Researcher: A loop methionine, surrounded by both chains of an antibody Fv, marks this site on the acyl-CoA thioester hydrolase YbgC from Alphaproteobacteria.

The target is: MTHSHPVRVYYEDTDMAGIVYYANYLKFIERGRSEWVRGLGVDQAQMKATGGGVFAVRRVVADYRAPAVYDDLLEVRTRYLSHSGARLILHQAVLRGAKLLFEAEVTLVCISDAGRPIPLPERLVAEIGKNPPQEAE

The starting Fv is: VH: QVQLVQSGAEVKKPGASVKVSCKASGYTSTGGLLNWMRQAPGQGLEWMGWIVPMFGWIKYADKFQGRVTFTLDTSISTAYMELSRLRSDDTAVYYCARYVKINNKWSEYWGQGTLVTVSS VL: DVVMTQSPLSLPVTLGQPASISCRSSQSLVNSDGPSLVHWYLQKPGQSPQLLIYKVSNRASGVPDRFSGSGSGTDFTLKISRVEAEDVGVYYCMQTHKSTLTFGQGTKLEIK

The two are predicted to dock like this:
Amino acid sequence: MTHSHPVRVYYEDTDMAGIVYYANYLKFIERGRSEWVRGLGVDQAQMKATGGGVFAVRRVVADYRAPAVYDDLLEVRTRYLSHSGARLILHQAVLRGAKLLFEAEVTLVCISDAGRPIPLPERLVAEIGKNPPQEAE
Amino acid sequence: QVQLVQSGAEVKKPGASVKVSCKASGYTSTGGLLNWMRQAPGQGLEWMGWIVPMFGWIKYADKFQGRVTFTLDTSISTAYMELSRLRSDDTAVYYCARYVKINNKWSEYWGQGTLVTVSS
Amino acid sequence: DVVMTQSPLSLPVTLGQPASISCRSSQSLVNSDGPSLVHWYLQKPGQSPQLLIYKVSNRASGVPDRFSGSGSGTDFTLKISRVEAEDVGVYYCMQTHKSTLTFGQGTKLEIK
């Protein structure tokens, strides 16, 4: 199941010409991941506070296809791909209407305060299991 | 320090083409948007278009659509603007300008300008 | 096409006095969440243009705080609180709404 989160492009996301600065696509998809995790019933602040770790981005493989501009209303899509132990792999995309502007494969790792990989939270794994991955593109 | 150095002045006949270069130093190739402008003698600034060097995305101003071409040679950090079918009213100083983010603020660096004179 | 119209086109100013330049767009440049994409440039005699103000009110790096910008909708203003000799030149407003750029026709500021 693909999660959808709307993002409005603001001034701070763009250069002077109103073109989204390339690094800010990563901020858009981070917001999408945060809302996806929230929708699964996982409170990241409480997760950290109770010793359940934090998510760190280990790898992003990104494809920048077309510019986003100031005042665009974008759709950030997040789709679970797989997980193994401490690792979680997601597909994320940024669209304007039907047009794909950006897509990425994102590898997250759940890590302890000491920086060691630890298992994904049980709540997250359970919720992921309710919505098995879609067929790969 | 970011610097943009443009090619030297050119004299062309009507109907010819001109290719102006803009070489960047101080940054590799992934800075912000690069604009091309011109300024006819005694006149104001006129935008010709932009290119996003990192991705090769281009927007041409409508007035120049079909006559102007932007290209890049990333191996030498150089952008090019080619204007074809030159007319006498294309006589102008041509500028490149690039957006750069420094200390979380946007700045813009301009080349020194390239005078193109179109005369018979 | 957005047309930017400046006034005045010529602005003689006494050294040390304030100056104000207006720029009006042919269509609204209102944004849902903040300032318009309107910018101000100074071209000093014999030099390339330089950015002064971006996104209505943000000073570019190295620009003195005697320069300020304001406005919304169709009306935008550049103010210089105390004009100095180095401020002589032609001032342009410019818009980048919808990622196309147009300049105003310029305002020549001179010391009287």
């Amino acid at each position: 199941m693909t999660h959808s989160h709307p993002v409005r492009v603001y001034y701070e996301d763009t250069d002077m010409a109103g073109i989204v600065y390339y690094a800010n696509y990563l901020k858009f998809i981070e917001r999408g991941r945060s809302e996806w995790v929230r929708g699964l019933g996982v409170d990241q602040a409480q997760m950290k506070a109770t010793g359940g770790g934090v998510f760190a981005v280990r790898r992003v493989v990104a494809d920048y296809r077309a510019p986003a501009v100031y005042d665009d209303l974008l759709e950030v899509r997040t789709r679970y791909l797989s997980h193994s132990g401490a690792r979680l792999i997601l597909h994320q995309a940024v669209l304007r209407g039907a047009k794909l502007l950006f897509e990425a494969e994102v590898t997250l790792v759940c890590i302890s305060d000491a920086g060691r990989p630890i298992p994904l939270p049980e709540r997250l794994v359970a919720e992921i299991g309710k919505n098995p991955p879609q067929e790969a593109e | 320090q970011v610097q943009l150095v443009q090619s030297g002045a050119e004299v062309k006949k009507p109907g010819a083409s001109v290719k102006v270069s803009c070489k960047a130093s101080g940054y590799t190739s992934t800075g912000g948007l690069l604009n091309w402008m011109r300024q006819a003698p005694g006149q104001g600034l006129e935008w010709m278009g932009w290119i996003v060097p990192m991705f090769g995305w281009i927007k041409y101003a409508d007035k120049f659509q079909g006559r102007v071409t932007f290209t890049l040679d990333t191996s030498i950090s150089t952008a090019y603007m080619e204007l074809s079918r030159l007319r006498s009213d294309d006589t102008a100083v041509y500028y490149c300008a690039r957006y750069v983010k420094i200390n979380n603020k946007w700045s813009e660096y301009w080349g020194q300008g390239t005078l193109v004179t179109v005369s018979s | 096409d957005v047309v930017m119209t400046q006034s005045p086109l010529s602005l003689p100013v006494t050294l040390g006095q304030p100056a104000s330049i207006s720029c009006r767009s042919s269509q609204s440049l209102v944004n849902s969440d903040g300032p318009s994409l309107v910018h101000w440039y100074l071209q000093k005699p014999g030099q390339s243009p330089q950015l002064l103000i971006y996104k209505v009110s943000n000073r570019a790096s190295g620009v003195p705080d005697r320069f300020s910008g304001s406005g919304s909708g169709t009306d935008f203003t550049l103010k210089i609180s105390r004009v100095e000799a180095e401020d002589v030149g032609v001032y342009y407003c410019m818009q980048t709404h919808k990622s196309t750029l147009t300049f105003g026709q310029g305002t020549k500021l001179e010391i009287k």

Modeller: Everything said here about structure and binding comes from computational prediction, not measurement. Numbering runs sequentially along each chain, without an antibody scheme. Residues labelled heavy-chain or light-chain are the binder's; the rest, including that methionine, M16, are the target's.

Researcher: What does heavy-chain Y99→Q / light-chain T96→V do?

Modeller: The CDR-H3 tyrosine lies against D15, M16 and A17, while the CDR-L3 threonine touches A17 and hydrogen-bonds to the M16 backbone. This mutant is predicted to bind far better and becomes the working design. Glutamine now bonds to the M16 backbone, and valine keeps only the A17 contact. A slim amide may suit this loop better than a ring, though either mutation could contribute.

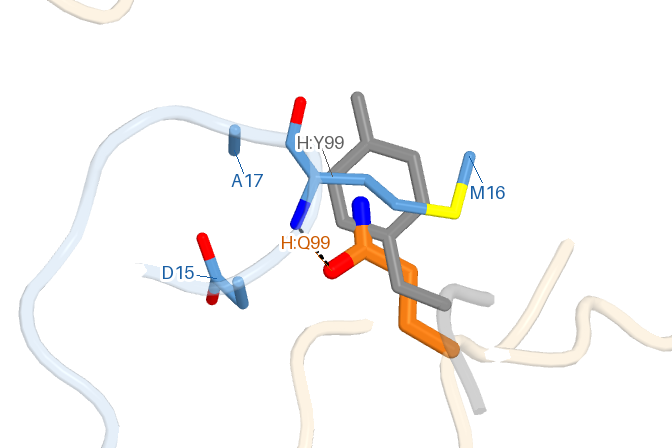
Heavy-chain Y99→Q beside D15, M16 and A17, with the old side chain gray, the new one orange and target residues blue. Throughout, dashed lines are the polar contacts of just the one model drawn; the text counts only contacts that most of the models share.

Researcher: And heavy-chain M54→L / light-chain K55→W?

Modeller: The CDR-H2 methionine touches Y22, and the CDR-L2 lysine bonds to the backbone of Y11 and T14. The pair is predicted to bind worse and is dropped. Leucine still meets Y22, but tryptophan rests on Y11 and E12 without those bonds. Their loss is the likelier cost, since lysine is a good donor to backbone carbonyls.

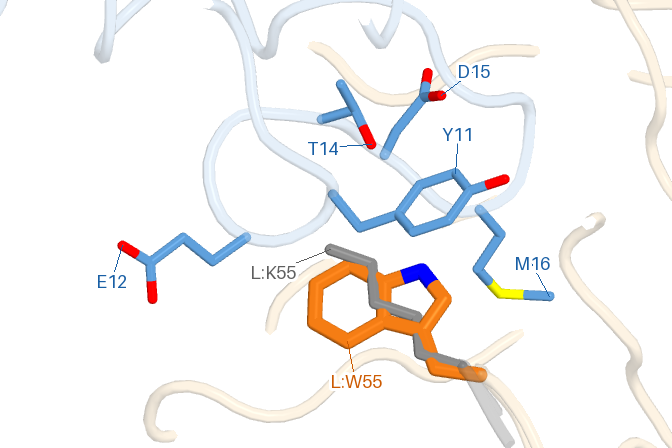
Light-chain K55→W near target Y11, E12 and T14.

Researcher: What about heavy-chain Q99→Y / W106→F, both in CDR-H3?

Modeller: The glutamine holds the M16 backbone, and the tryptophan covers D15, M16 and Y21. Changing both is predicted to be severely damaging. Tyrosine bonds to D15 instead of M16, and phenylalanine misses Y21. That fits a preference for the glutamine's backbone bond, without isolating it.

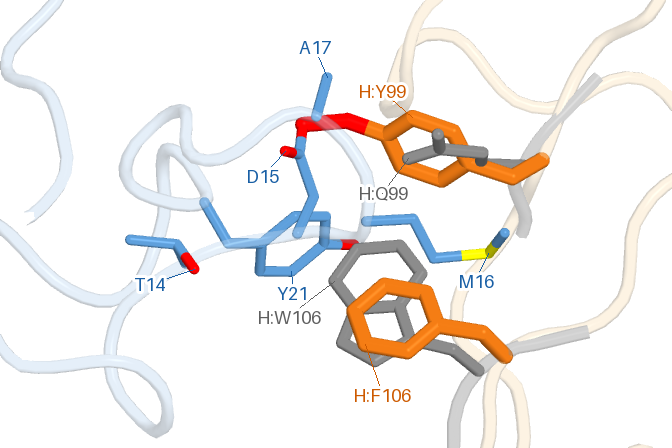
Heavy-chain Q99→Y / W106→F around target D15, M16 and Y21.

Researcher: How does heavy-chain W106→V / light-chain P35→M fare?

Modeller: That same tryptophan goes, along with a CDR-L1 proline that only grazes Y70. The mutations are predicted to be tolerated, with no clear gain, so the working design stays. Valine hardly reaches M16, while the new methionine lies against Y11 and bonds through its own backbone to Y70. Either the tryptophan is dispensable or the light-chain gains offset its loss.

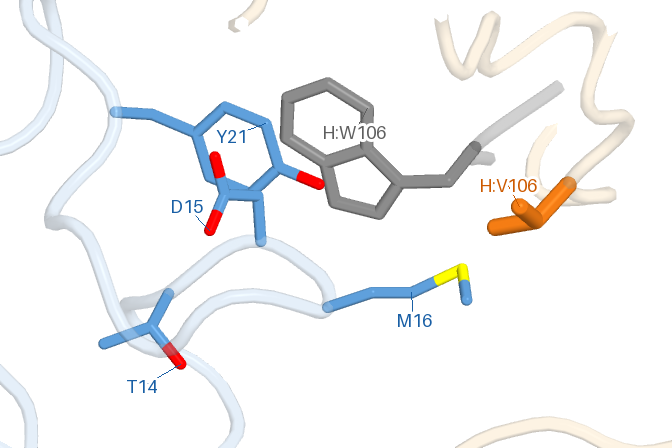
Heavy-chain W106→V beside target D15, M16 and Y21.

Researcher: What happens with heavy-chain F55→Y / Q99→I?

Modeller: The CDR-H2 phenylalanine sits against Y22 and Y64, and the glutamine bonds to M16. This mutant is predicted to bind much worse. Isoleucine touches M16, but its side chain cannot hydrogen-bond. Tyrosine leaves Y22 for the stretch from Y64 to P67, where heavy-chain W57 loses most of its hold. Either disruption could be responsible.

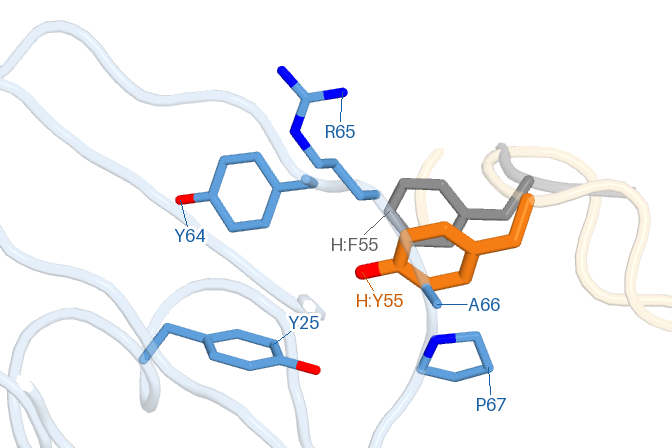
Heavy-chain F55→Y near target Y64 to P67, with the old binder laid onto the new pose.

Researcher: And heavy-chain G31→W / light-chain P35→K?

Modeller: The CDR-H1 glycine merely brushes Y21 and Y22, as the proline does Y70. The pair is predicted to be advantageous, and both mutations join the working design. Tryptophan spreads over D15, I19, Y21 and Y22, plausibly filling space that glycine leaves empty. Lysine meets Y11 and makes a backbone bond to Y70, perhaps helped by release from proline's constraints. Their shares cannot be separated.

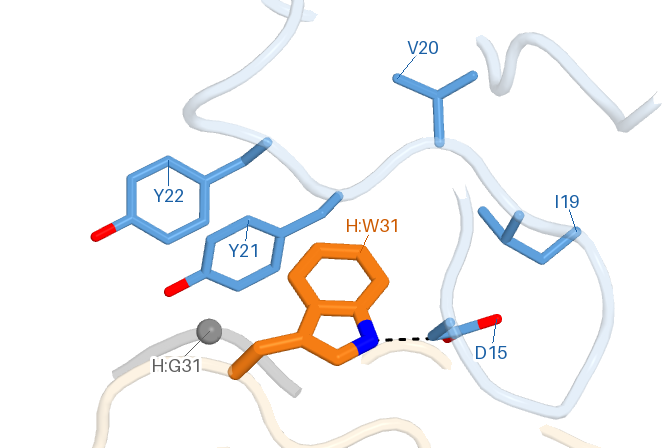
Heavy-chain G31→W among target D15, I19, Y21 and Y22.

Researcher: What does light-chain N31→H / S32→H do in CDR-L1?

Modeller: The asparagine touches Y70 and D71, and the serine hydrogen-bonds to D71. The mutant is predicted to bind about equally well and is not adopted. The histidines preserve those interactions and add contact with R8, suggesting that this edge has room for larger polar side chains.

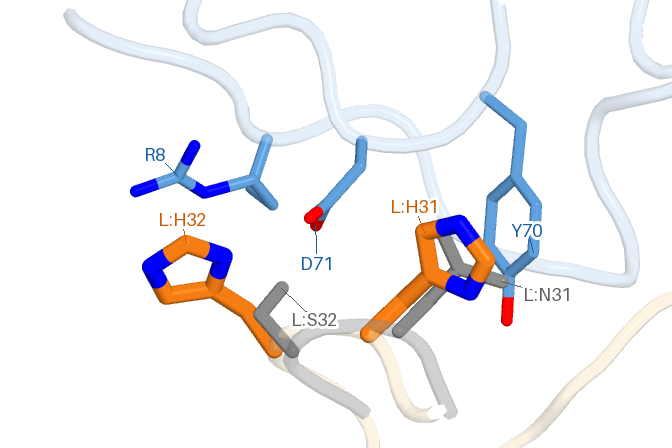
Light-chain N31→H / S32→H beside target R8, Y70 and D71.

Researcher: How about light-chain K35→I / H39→F?

Modeller: The lysine engages Y11 and Y70, while the histidine, also in CDR-L1, bonds to the M16 backbone. Predicted binding is far worse. Isoleucine only skims Y70, and phenylalanine touches M16 without the bond. Burying a backbone polar group against a nonpolar ring may be costly, as may the looser grip on Y11.

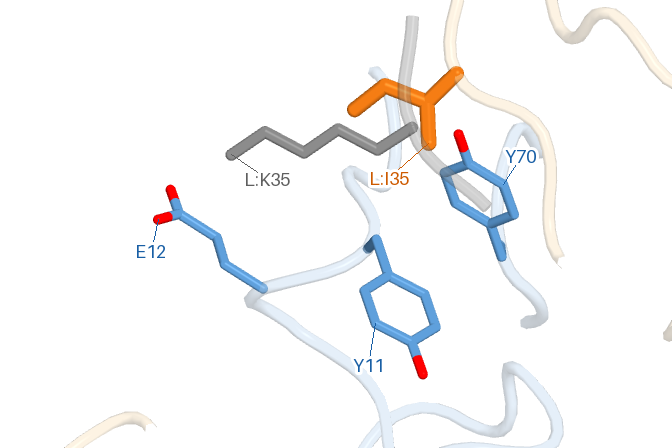
Light-chain K35→I near target Y11, E12 and Y70.

Researcher: What follows from heavy-chain W57→V / W106→D?

Modeller: The CDR-H2 tryptophan spans Y64 to P67 and bonds to the R65 backbone; the other covers D15, M16 and Y21. Replacing both is predicted to be highly damaging. Valine retains only P67, and its CDR-H2 neighbours slip off Y22. Aspartate bonds to the M16 backbone but brings negative charge near D15. Since heavy-chain W106→V is tolerated in its pairing, the CDR-H2 loss or that charge seems the likelier cause.

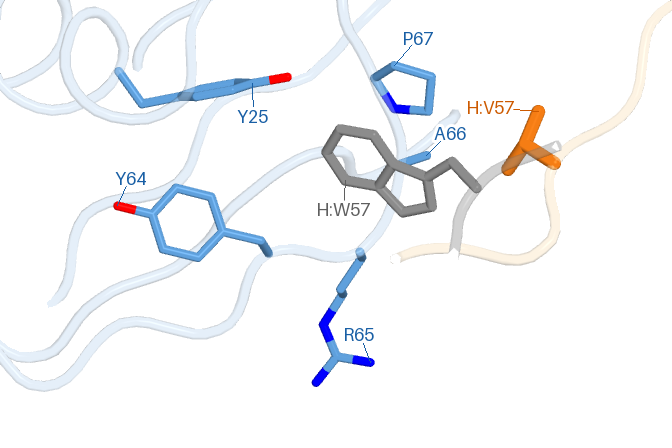
Heavy-chain W57→V alongside target Y64, R65, A66 and P67.

Researcher: And heavy-chain L33→R / light-chain N31→S?

Modeller: The CDR-H1 leucine rests on A17, and the asparagine on Y70 and D71. This combination is predicted to bind far worse. Yet arginine forms a salt bridge with D15 and touches I19, while serine keeps the asparagine's partners and bonds to Y70. The contacts do not readily explain the drop; burying a long, charged side chain might cost more than the bridge returns.

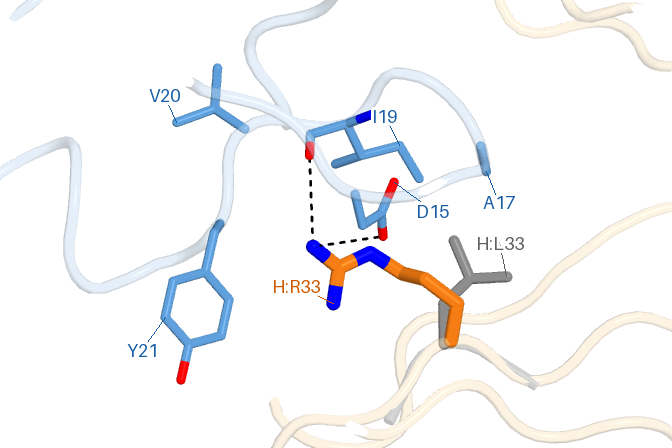
Heavy-chain L33→R near target D15, A17 and I19.

Researcher: What about heavy-chain F55→L / light-chain K35→S?

Modeller: The phenylalanine bridges Y22 and Y64, and the lysine links Y11 and Y70. Much worse binding is predicted. Leucine reaches only Y64, and serine loses the Y70 bond while scarcely meeting Y11. Nearby heavy-chain contacts also disappear, so the smaller side chains may loosen both flanks of the site.

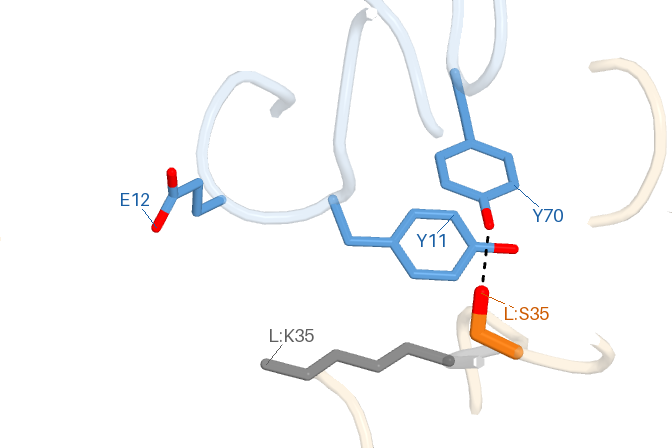
Light-chain K35→S beside target Y11, E12 and Y70.

Researcher: How does light-chain N31→H / D33→Y compare?

Modeller: The asparagine touches Y70 and D71. The CDR-L1 aspartate lies against Y10 and bonds to Y70 and the Y11 backbone, though it sits near the similarly charged E12. The mutant is predicted to bind worse. Histidine bonds to D71, but tyrosine finds no stable partner. The same histidine is tolerated in another pairing, which points toward the aspartate's lost bonds.

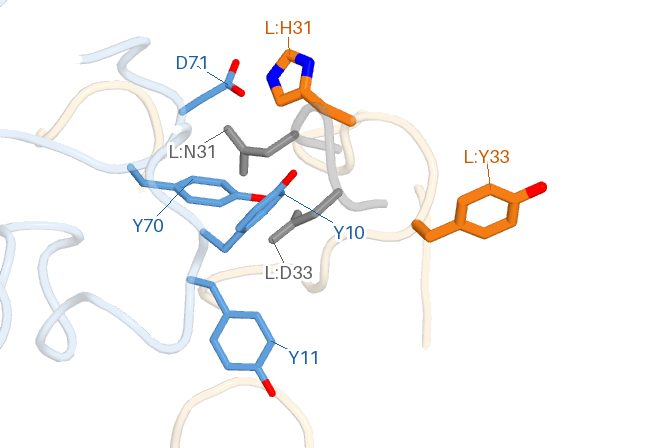
Light-chain N31→H / D33→Y near target Y10, Y11, Y70 and D71.

Researcher: And light-chain D33→N / L37→F?

Modeller: The aspartate has those same Y10, Y11 and Y70 partners, and the CDR-L1 leucine touches Y70. These mutations are predicted to be damaging. Asparagine keeps only Y70, while phenylalanine reaches Y11, T14, G18 and Y70. Broader packing and less repulsion from E12 apparently fail to repay the lost hydrogen bonds, although the ring may itself disturb its neighbours.

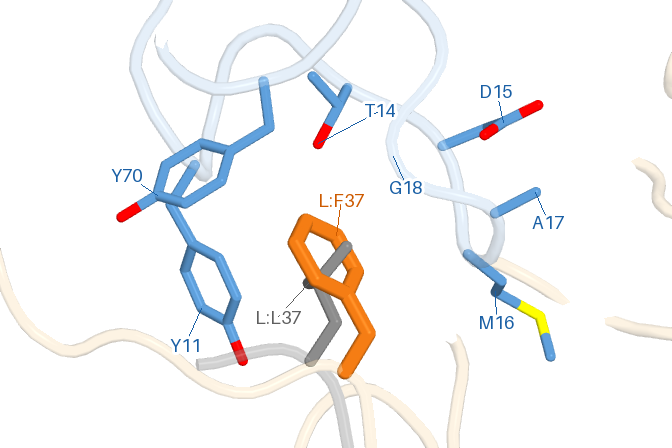
Light-chain L37→F among target Y11, T14, G18 and Y70.

Researcher: What does heavy-chain W57→Y / light-chain S32→F give?

Modeller: The tryptophan lies along Y64 to P67, and the serine bonds to D71. This mutant is predicted to bind far worse. Tyrosine, like valine, holds only P67, so an aromatic ring alone seems insufficient there. Phenylalanine touches R8, Y10, Y70 and D71 but gives up the D71 bonds, another possible cost.

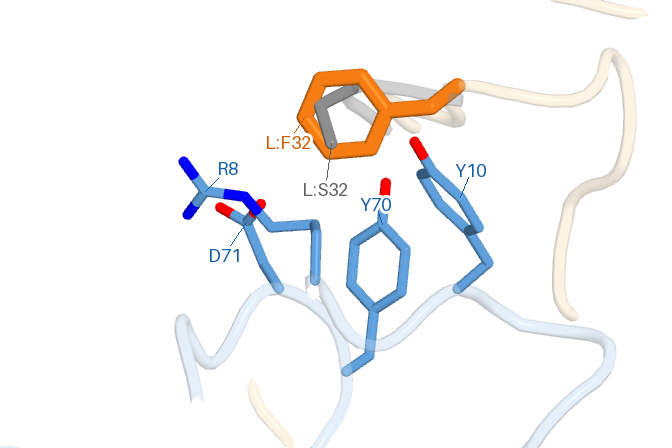
Light-chain S32→F near target R8, Y10, Y70 and D71, with the old binder laid onto the new pose.

Researcher: Which design ranks highest overall?

Modeller: The one carrying heavy-chain G31→W / Y99→Q and light-chain P35→K / T96→V. It is predicted to bind far better than the starting Fv, and its interface is modelled with confidence.

Its sequence is: VH: QVQLVQSGAEVKKPGASVKVSCKASGYTSTWGLLNWMRQAPGQGLEWMGWIVPMFGWIKYADKFQGRVTFTLDTSISTAYMELSRLRSDDTAVYYCARQVKINNKWSEYWGQGTLVTVSS VL: DVVMTQSPLSLPVTLGQPASISCRSSQSLVNSDGKSLVHWYLQKPGQSPQLLIYKVSNRASGVPDRFSGSGSGTDFTLKISRVEAEDVGVYYCMQVHKSTLTFGQGTKLEIK

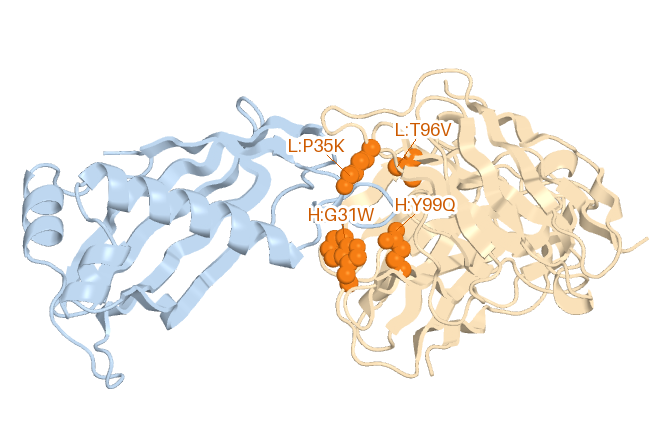
The whole final complex, with the target pale blue, the binder pale orange and side chains that differ from the start as orange spheres.

Researcher: So what does this target want from a binder?

Modeller: Because the mutations come in pairs, each positional preference is an inference. At the centre, the predictions favor neutral polar side chains that bond to the M16 backbone, namely heavy-chain Q99 and light-chain H39, with compact nonpolar heavy-chain L33 and light-chain V96 against A17.

On one flank they favor large aromatics: heavy-chain W31 over I19, Y21 and Y22, heavy-chain F55 between Y22 and Y64, and heavy-chain W57 along Y64 to P67. On the other, they favor hydrogen bonds around Y11 and Y70 from light-chain D33 and K55, plus a long side chain, such as light-chain K35, that reaches Y11.

Light-chain N31 and S32 appear to accept histidine, and heavy-chain W106 may have some latitude. The predictions argue against trading hydrogen bonds for bulk, altering the CDR-H2 aromatics, or introducing charge beside D15, even when it makes a salt bridge.